User: The target is a DUF2513 domain-containing protein, with this sequence: MKFNPEIARDILLDIEELHQHPESFVFSTSEKFNRAKKYDIDSISYHCDKLAEAGYIKWEPQYASDVLYIGFIGGITYDGHQFLETVRSEKIWRETKARTKKLGVVTINILSQIASNIISEMINGPK

The starting minibinder is: NKFRRVVKAFVQLVKGYDFDKDDHAQLKELLEEFVDAVEELKKNGGSDKEFEEAYEKFEKKVKKFIKEWLERQ

Predicted structure:
């Protein structure tokens, strides 16, 4: 399954709104999400896996025979909040997506780096 | 907490059987019903007895499903 930056950002925005610290946000279907309910559960699970691997969310999936039965999201991490703030702006997000599309290979680390570079250019000007 | 333990135990129980895709869909639906019931009680300030009844209802439905599945094997 290919990584989709739009799905990752939608999940983070939804967790920010739905997660009630210190409890877990709990889901078994896409219907528990707001923005992310439009994606199939396998896409949501995959992107939660990637966000967790990046250290952006606390994620505990429960699988049986490769079927996601339930997901526990313990919240967005410090690094996850930093990433979300860089990509929250629609202006920065559009530019981030445009630059990552040209690369043809997209990871969370590449997204984070590109978003940070765009912010730096806004502050300091193009290099 | 009891909710997390019960759900994890249920998933471990499910792993012990050779359920097909249709069985998994039905078991997920049972789990969804349970999760929704618990969240509704939490949102509305449910009593300890109401929570206990939700857990018992889930347990009964799971036991019934597995019993019926075993009879089909």
């Amino acid at each position: 399954m290919k990584f989709n930056p739009e799905i990752a950002r939608d999940i983070l925005l939804d967790i920010e709104e739905l997660h009630q610290h210190p409890e877990s946000f709990v889901f078994s279907t896409s219907e528990k999400f707001n923005r992310a309910k439009k994606y199939d559960i396998d896409s949501i699970s995959y992107h939660c896996d990637k966000l967790a691997e990046a250290g952006y969310i606390k994620w505990e999936p429960q699988y049986a025979s490769d079927v996601l039965y339930i997901g526990f999201i313990g919240g967005i991490t410090y690094d996850g909040h930093q990433f979300l703030e860089t990509v929250r702006s629609e202006k920065i997000w559009r530019e981030t997506k445009a630059r990552t599309k040209k690369l043809g290979v997209v990871t969370i680390n590449i997204l984070s780096q590109i978003a940070s570079n765009i912010i730096s250019e806004m502050i300091n000007g193009p290099k | 907490n009891k909710f997390r333990r019960v759900v994890k135990a249920f998933v471990q129980l499910v792993k012990g059987y050779d359920f097909d895709k249709d069985d998994h869909a039905q078991l997920k639906e049972l789990l969804e019903e349970f999760v929704d019931a618990v969240e509704e009680l939490k949102k509305n300030g449910g009593s300890d007895k109401e929570f206990e009844e939700a857990y018992e209802k889930f347990e009964k439905k799971v036991k019934k499903f597995i019993k019926e599945w075993l009879e089909r094997q």

Model: Every structure and binding change discussed here comes from computer prediction, not from laboratory measurement.

User: Briefly: V11S+K28M and binding?

Model: They impair it greatly in the prediction, so the starting design remains the parent. Binder Val11, on helix 1, rests against target Gln62 and Tyr69. Binder Lys28, on helix 2, also touches Tyr69 and hydrogen-bonds to the backbone of target Ser28 and Leu68. Serine offers less nonpolar surface and methionine cannot donate those bonds, but the mutant has no reliable pose to show which matters.

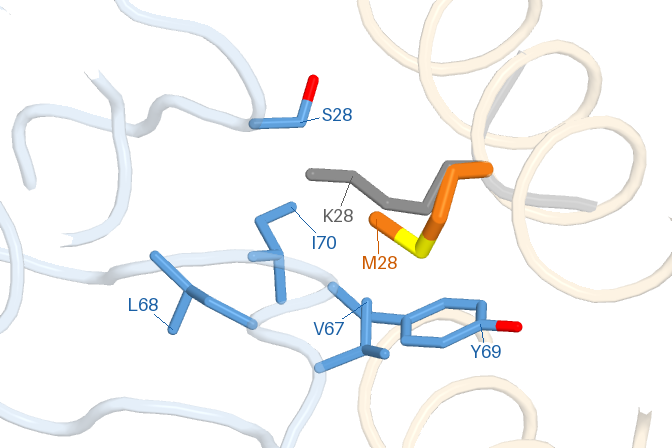
K28M laid onto the parent's pose near target Ser28, Leu68 and Tyr69, with the old side chain gray, the new one orange and target residues blue. Each close-up shows one of several predicted models, with close polar atoms joined by dashes; some don't hold up in repeat predictions, and the text doesn't count them.

User: Is my colleague right that L27T+E32Q+K42L binds more poorly than the parent?

Model: Yes, predicted binding is weaker. On binder helix 2, Thr27 keeps leucine's contact with target Tyr69 and adds a hydrogen bond, while Gln32 trades contact with target Thr29 for a bond to Ser28. However, Leu42 loses lysine's salt bridge to target Glu23, and binder Lys28 lets go of target Ser28. The new bonds apparently do not compensate.

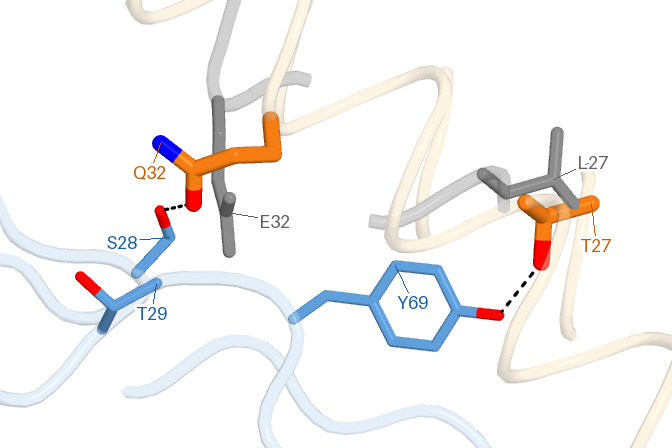
E32Q and L27T with target Ser28, Thr29 and Tyr69.

User: Suppose L27Y+K42I were introduced. What would happen?

Model: Probably little change in binding, so the parent stays. Binder Tyr27 lies against target Tyr69 as leucine does, suggesting room for a ring. Binder Ile42 gives up the salt bridge to target Glu23, which therefore looks dispensable, unless the tyrosine offsets its loss.

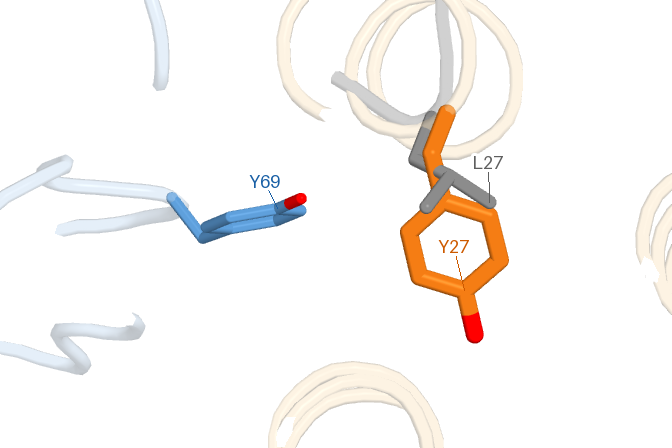
L27Y beside target Tyr69.

User: Would K8S+L31W hurt the binder's grip?

Model: Yes, it is predicted to weaken sharply, with no dependable pose. Binder Lys8 pairs with Glu60 and touches Gln62 on a target strand, and serine is too short and uncharged to replace it. Binder Leu31 sits against target Tyr69, where tryptophan may be too bulky. Either could be responsible.

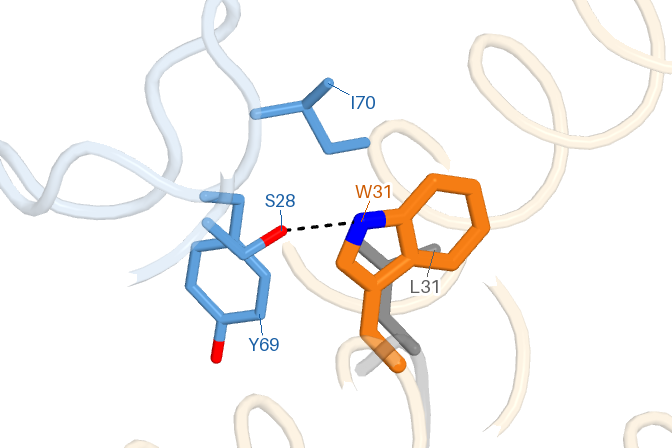
L31W near target Ser28, Tyr69 and Ile70.

User: For F3L+E39D, which way does binding move?

Model: Downward, according to the prediction. Binder Phe3, early in helix 1, lies against target Val26 and Phe72, whereas the smaller leucine makes no lasting contact. Binder Asp39 preserves glutamate's salt bridge to target Lys32, so the missing ring is the likelier cause.

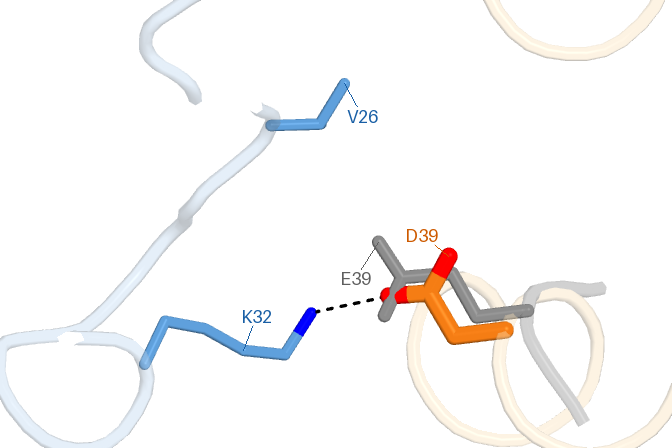
E39D with target Val26 and Lys32.

User: Briefly: H24F+K42H and binding?

Model: Predicted binding falls steeply, and the pose becomes uncertain. Binder His24, on helix 2, nestles among target Ala64, Ser65, Val67 and Tyr69, hydrogen-bonding to the tyrosine. Phenylalanine keeps a ring but cannot make that bond. Since binder Lys42 has already been replaced at little apparent cost, I suspect position 24.

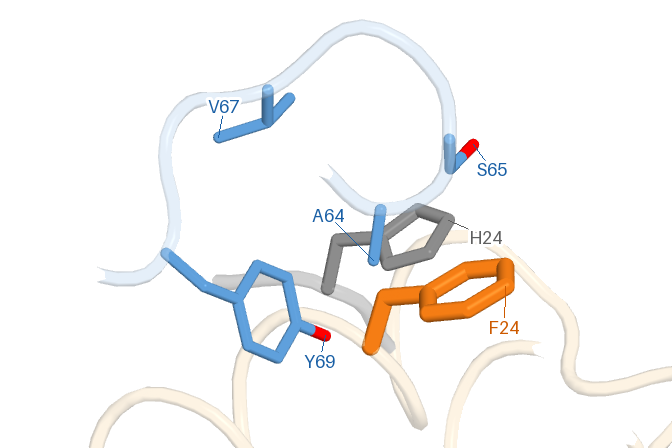
H24F among target Ala64, Ser65, Val67 and Tyr69.

User: My colleague thinks E32H+Y55A binds more poorly than the parent. Is that true?

Model: No, it is predicted to bind more strongly and becomes the parent. Binder His32 keeps glutamate's contact with Thr29 in a target loop and adds a hydrogen bond to neighboring Ser28, although binder Lys28 loses its own bond there. Binder position 55, on helix 3, has no stable target contact either way. Histidine is the more visible explanation, but an indirect effect of alanine remains possible.

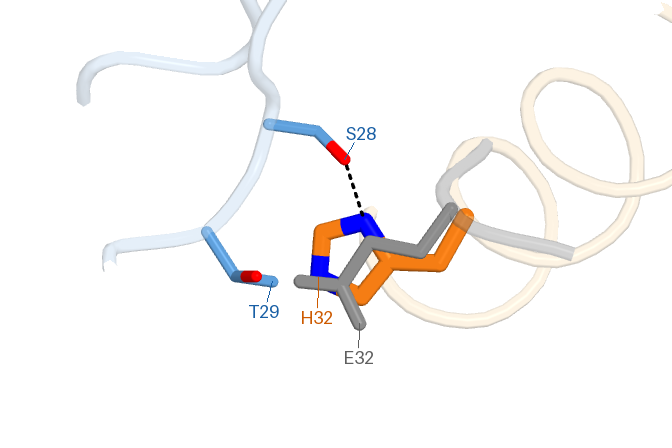
E32H beside target Ser28 and Thr29.

User: What if R4V+L31A were introduced?

Model: Binding would probably weaken a great deal. Binder Arg4, on helix 1, forms a salt bridge with target Glu60, hydrogen-bonds to Ser24 and leans on Phe72. Valine keeps only the Phe72 contact. Binder Ala31 leaves target Tyr69 and just grazes Ile70, and binder His24, Lys28 and His32 also lose contacts, suggesting that both helices loosen.

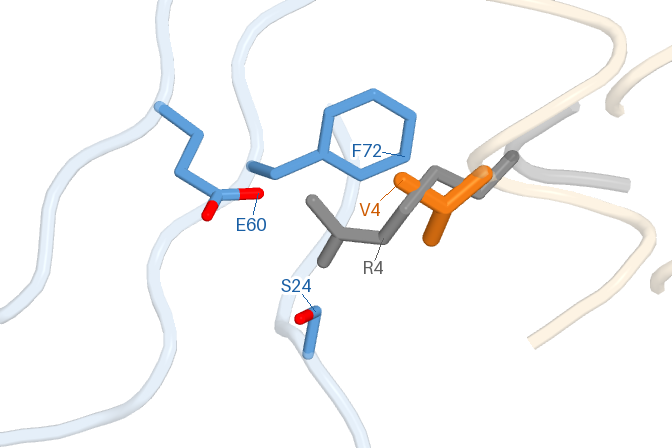
R4V with target Ser24, Glu60 and Phe72.

User: Would V7L+G16Q+E39D hurt the binder's grip?

Model: No, the prediction improves, and this mutant becomes the parent. Binder Leu7 touches target Ile70 and Phe72, as valine does, and may fill that nonpolar patch better. Binder Lys8 now reaches Phe72 too, and binder Leu31 gains target Ser28 and Ile70. Binder Asp39 still pairs with target Lys32, though the bridge from binder Lys42 lapses. Binder Gln16 makes no steady contact but could stabilize helix 1 better than glycine. The credit cannot be divided.

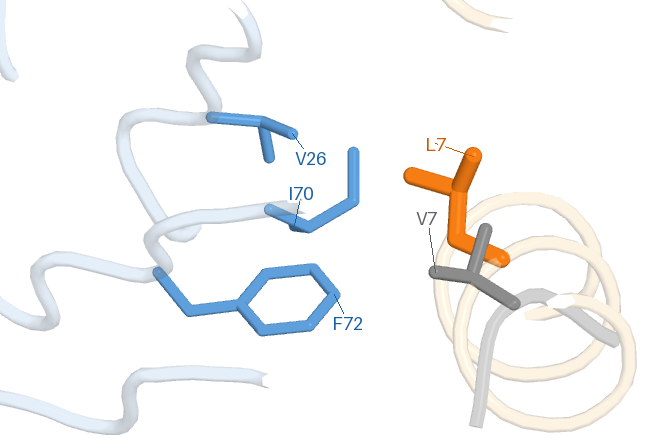
V7L near target Val26, Ile70 and Phe72.

User: In which direction does K43A+S47T shift binding?

Model: Neither, as modelled, so the parent stays. Binder position 43 is on helix 2 and position 47 in the following loop, and neither engages the target before or after.

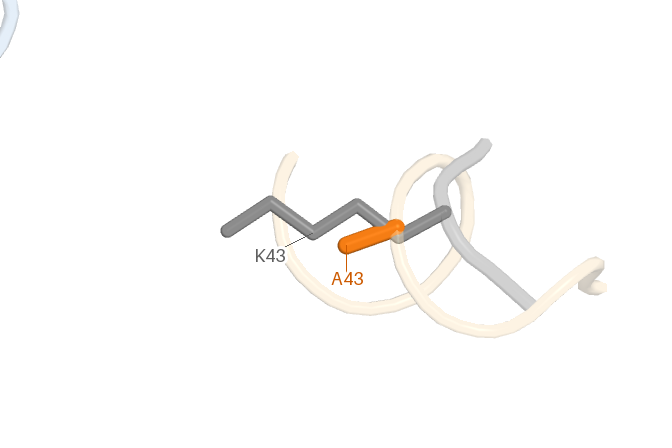
K43A, with no target residue close enough to draw.

User: Briefly: L31A+V35I and binding?

Model: They improve it in the prediction, giving a new parent. Binder Ala31 gives up most of leucine's contact with target Ser28, Tyr69 and Ile70. One helical turn away, binder Val35 only brushes the target, but isoleucine settles against target Val26, Phe27, Ser28 and Lys32. Binder Lys28 and His32 also gain hydrogen bonds to target Ser28 and Thr29, respectively. Shrinking one side chain while enlarging its neighbor may seat helix 2 better. L31A fares badly alongside R4V, so its companions evidently matter.

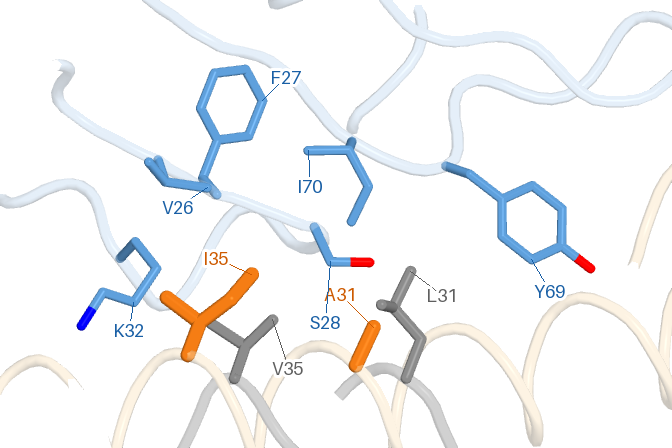
V35I and L31A with target Val26, Phe27, Ser28, Lys32, Tyr69 and Ile70.

User: Does R4E+F34L bind more poorly than the parent, as my colleague believes?

Model: Yes, the prediction agrees with your colleague. Binder Glu4 still reaches target Ser24 and Phe72, but an acid cannot replace arginine's salt bridge to Glu60. Helix 2 also loses hydrogen bonds to the target loop. Binder position 34 has no regular target contact, though leucine could alter the binder's own packing.

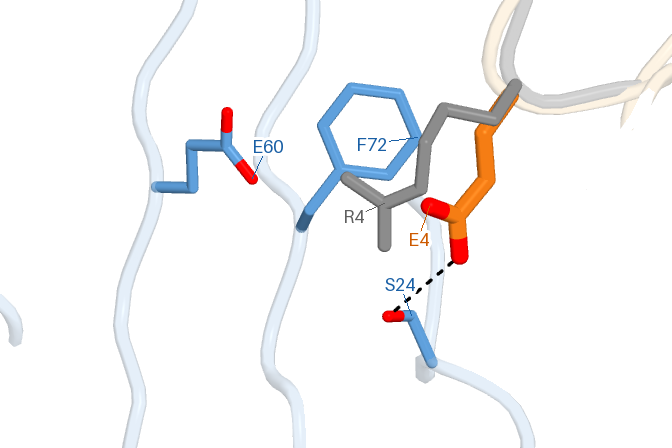
R4E with target Ser24, Glu60 and Phe72.

User: Suppose K28Q+I35L were introduced. What then?

Model: Binding would probably weaken. Binder Gln28 stays against target Tyr69 but loses lysine's hydrogen bonds to target Ser28 and Leu68. Binder Leu35 retains target Val26, Phe27 and Ser28 but misses Lys32. Both lysine's long reach and isoleucine's branching may suit this surface better.

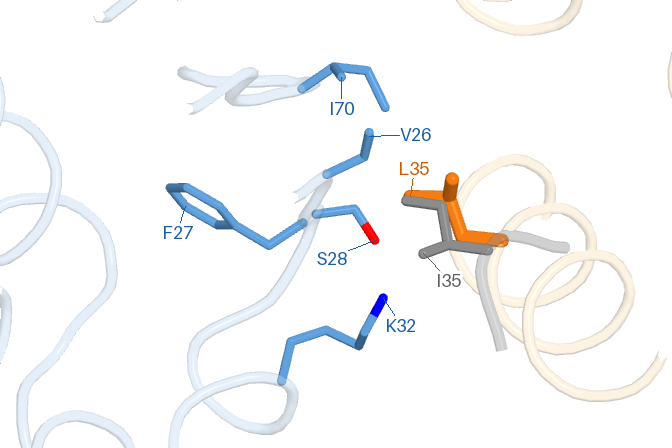
I35L near target Val26, Phe27, Ser28 and Lys32.

User: Would R4V+K42A hurt the binder's grip?

Model: Yes, weaker binding is expected. Binder Val4 again keeps target Phe72 while losing Glu60 and Ser24. Binder Ala42 removes the bridge to target Glu23, which this parent has regained, and binder Asp36 loses its pairing with target Lys32. Earlier mutants manage without the Glu23 bridge, so losing arginine seems the larger cost.

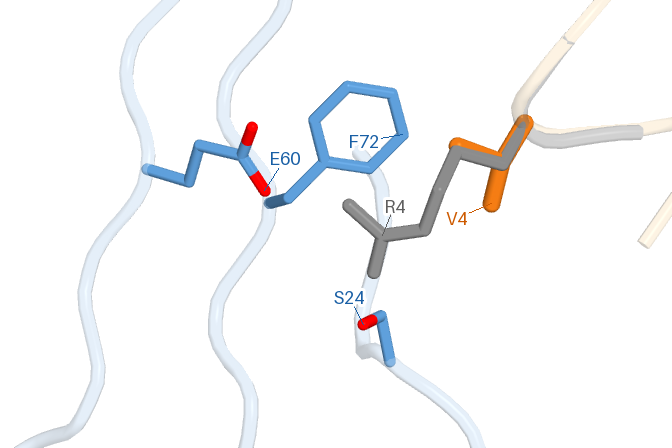
R4V beside target Ser24, Glu60 and Phe72.

User: For K8R+H24W, what is the direction of any change?

Model: Steeply downward, in the prediction. Binder Arg8 keeps target Glu60 and Phe72 but loses Gln62. Binder Trp24 touches target Ala64, Ser65 and Tyr69, but leaves Val67 and replaces histidine's side-chain bond to Tyr69 with one involving backbone. Binder Leu27 also comes away from Tyr69, so the larger ring may displace helix 2.

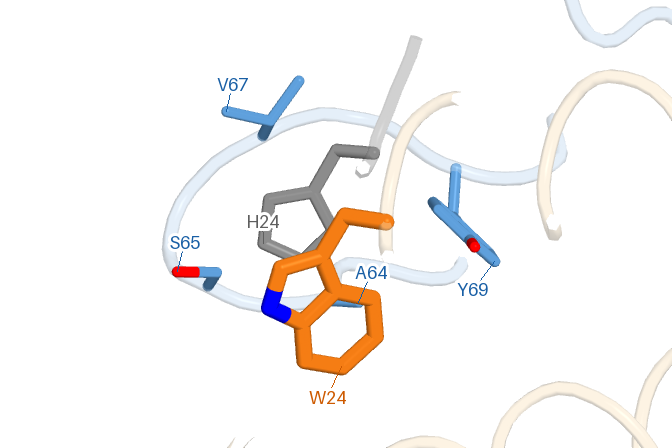
H24W among target Ala64, Ser65, Val67 and Tyr69.

User: Briefly: F10M+D39S and binding?

Model: No appreciable effect is predicted, and the parent stays. Binder Met10, on helix 1, covers target Tyr69 in place of phenylalanine, while binder Ser39 exchanges a salt bridge with target Lys32 for a hydrogen bond. Neither the ring nor the charge appears essential.

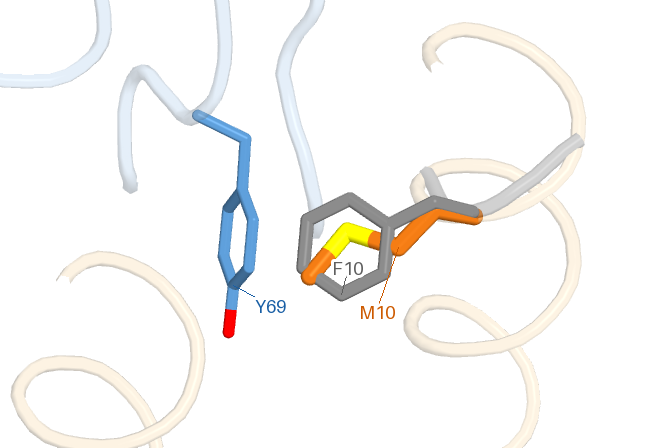
F10M beside target Tyr69.

User: My colleague expects R4E+L7A+H32E to bind more poorly than the parent. Is that so?

Model: Yes, that is the prediction. Binder Glu4 puts a negative charge near target Glu60, and binder Ala7 keeps target Phe72 but no longer reaches Ile70. Binder Glu32 hydrogen-bonds well to target Ser28 and Thr29, so the trouble more plausibly lies on helix 1.

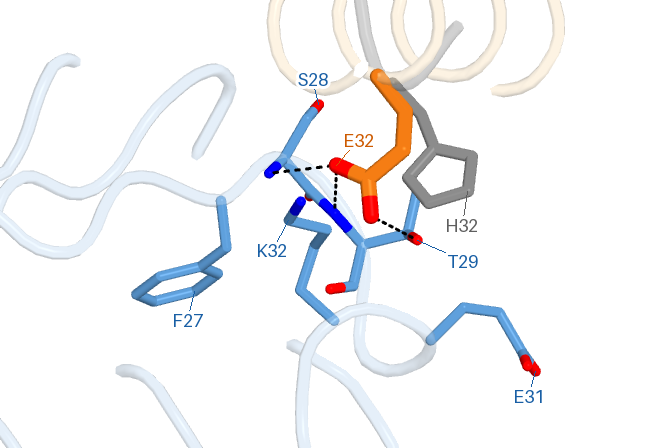
H32E with target Ser28, Thr29, Glu31 and Lys32.

User: What would happen if F10L+H24Q were introduced?

Model: Binding would probably become much weaker. Binder Leu10 still touches target Tyr69. Binder Gln24 hydrogen-bonds to target Ser65 and, through backbone, to Tyr69, but loses histidine's close fit against Val67 and Tyr69. Binder Leu27 again leaves Tyr69. Polarity alone seems a poor substitute for histidine's compact polar ring.

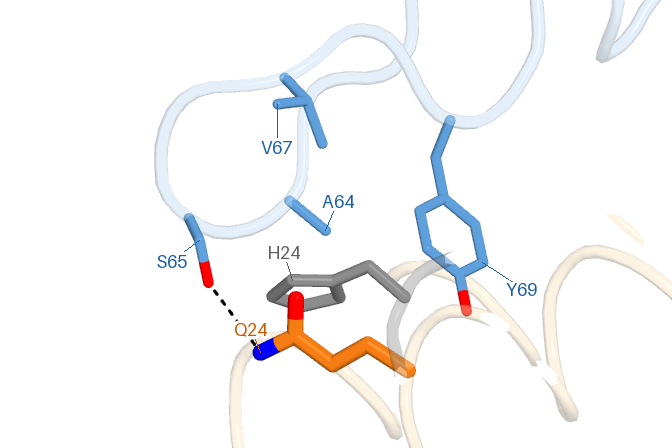
H24Q among target Ala64, Ser65, Val67 and Tyr69.

User: Would L7V+V14Y hurt the binder's grip?

Model: Yes, severely in the prediction, with no trustworthy pose. Valine at binder position 7 reaches target Ile70 and Phe72 in earlier parents, so suspicion falls on position 14. There the small valine fits against target Ala64 and Tyr69, and tyrosine may crowd them.

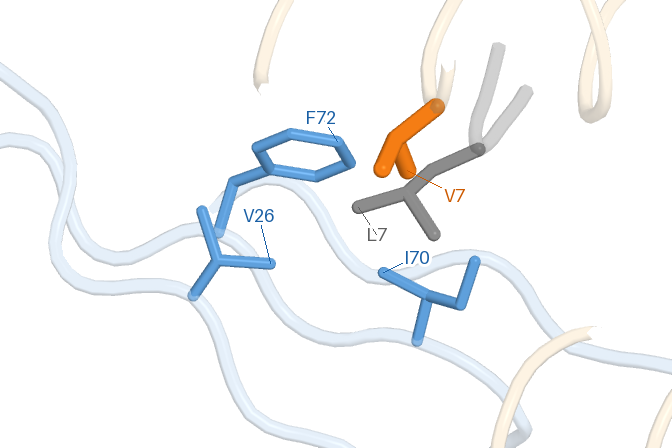
L7V near target Val26, Ile70 and Phe72.

User: Which design is best overall, and what does this target want?

Model: The best carries V7L+G16Q+L31A+E32H+V35I+E39D+Y55A. It has a confidently modelled interface and is predicted to bind far better than the start.

Its sequence is: NKFRRVLKAFVQLVKQYDFDKDDHAQLKELAHEFIDAVDELKKNGGSDKEFEEAAEKFEKKVKKFIKEWLERQ

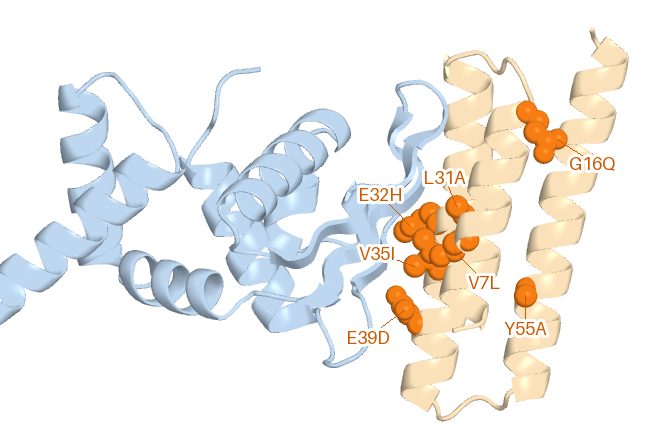
The whole final complex, with the target pale blue, the binder pale orange and side chains that differ from the start as orange spheres.

Because the edits come in groups, these preferences are inferences. On binder helix 1, the predictions favor Arg4 and Lys8 facing target Glu60, with Phe3 and Leu7 covering the nonpolar patch of target Val26, Ile70 and Phe72. Small valines suit binder positions 11 and 14, near target Gln62 and Ala64.

On helix 2, they favor His24 and Lys28 around target Tyr69, supplying both close packing and hydrogen bonds. They also favor Ala31 paired with Ile35, which lies against target Val26 and Phe27, a hydrogen-bonding residue at binder position 32 for target Thr29, and an acidic or small polar one at 39 for target Lys32. Binder positions 10, 27 and 42 appear more forgiving.

The predictions argue against acidic or short nonpolar side chains at binder position 4, bulky rings at 14 or 31, and replacing Phe3, His24 or Lys28.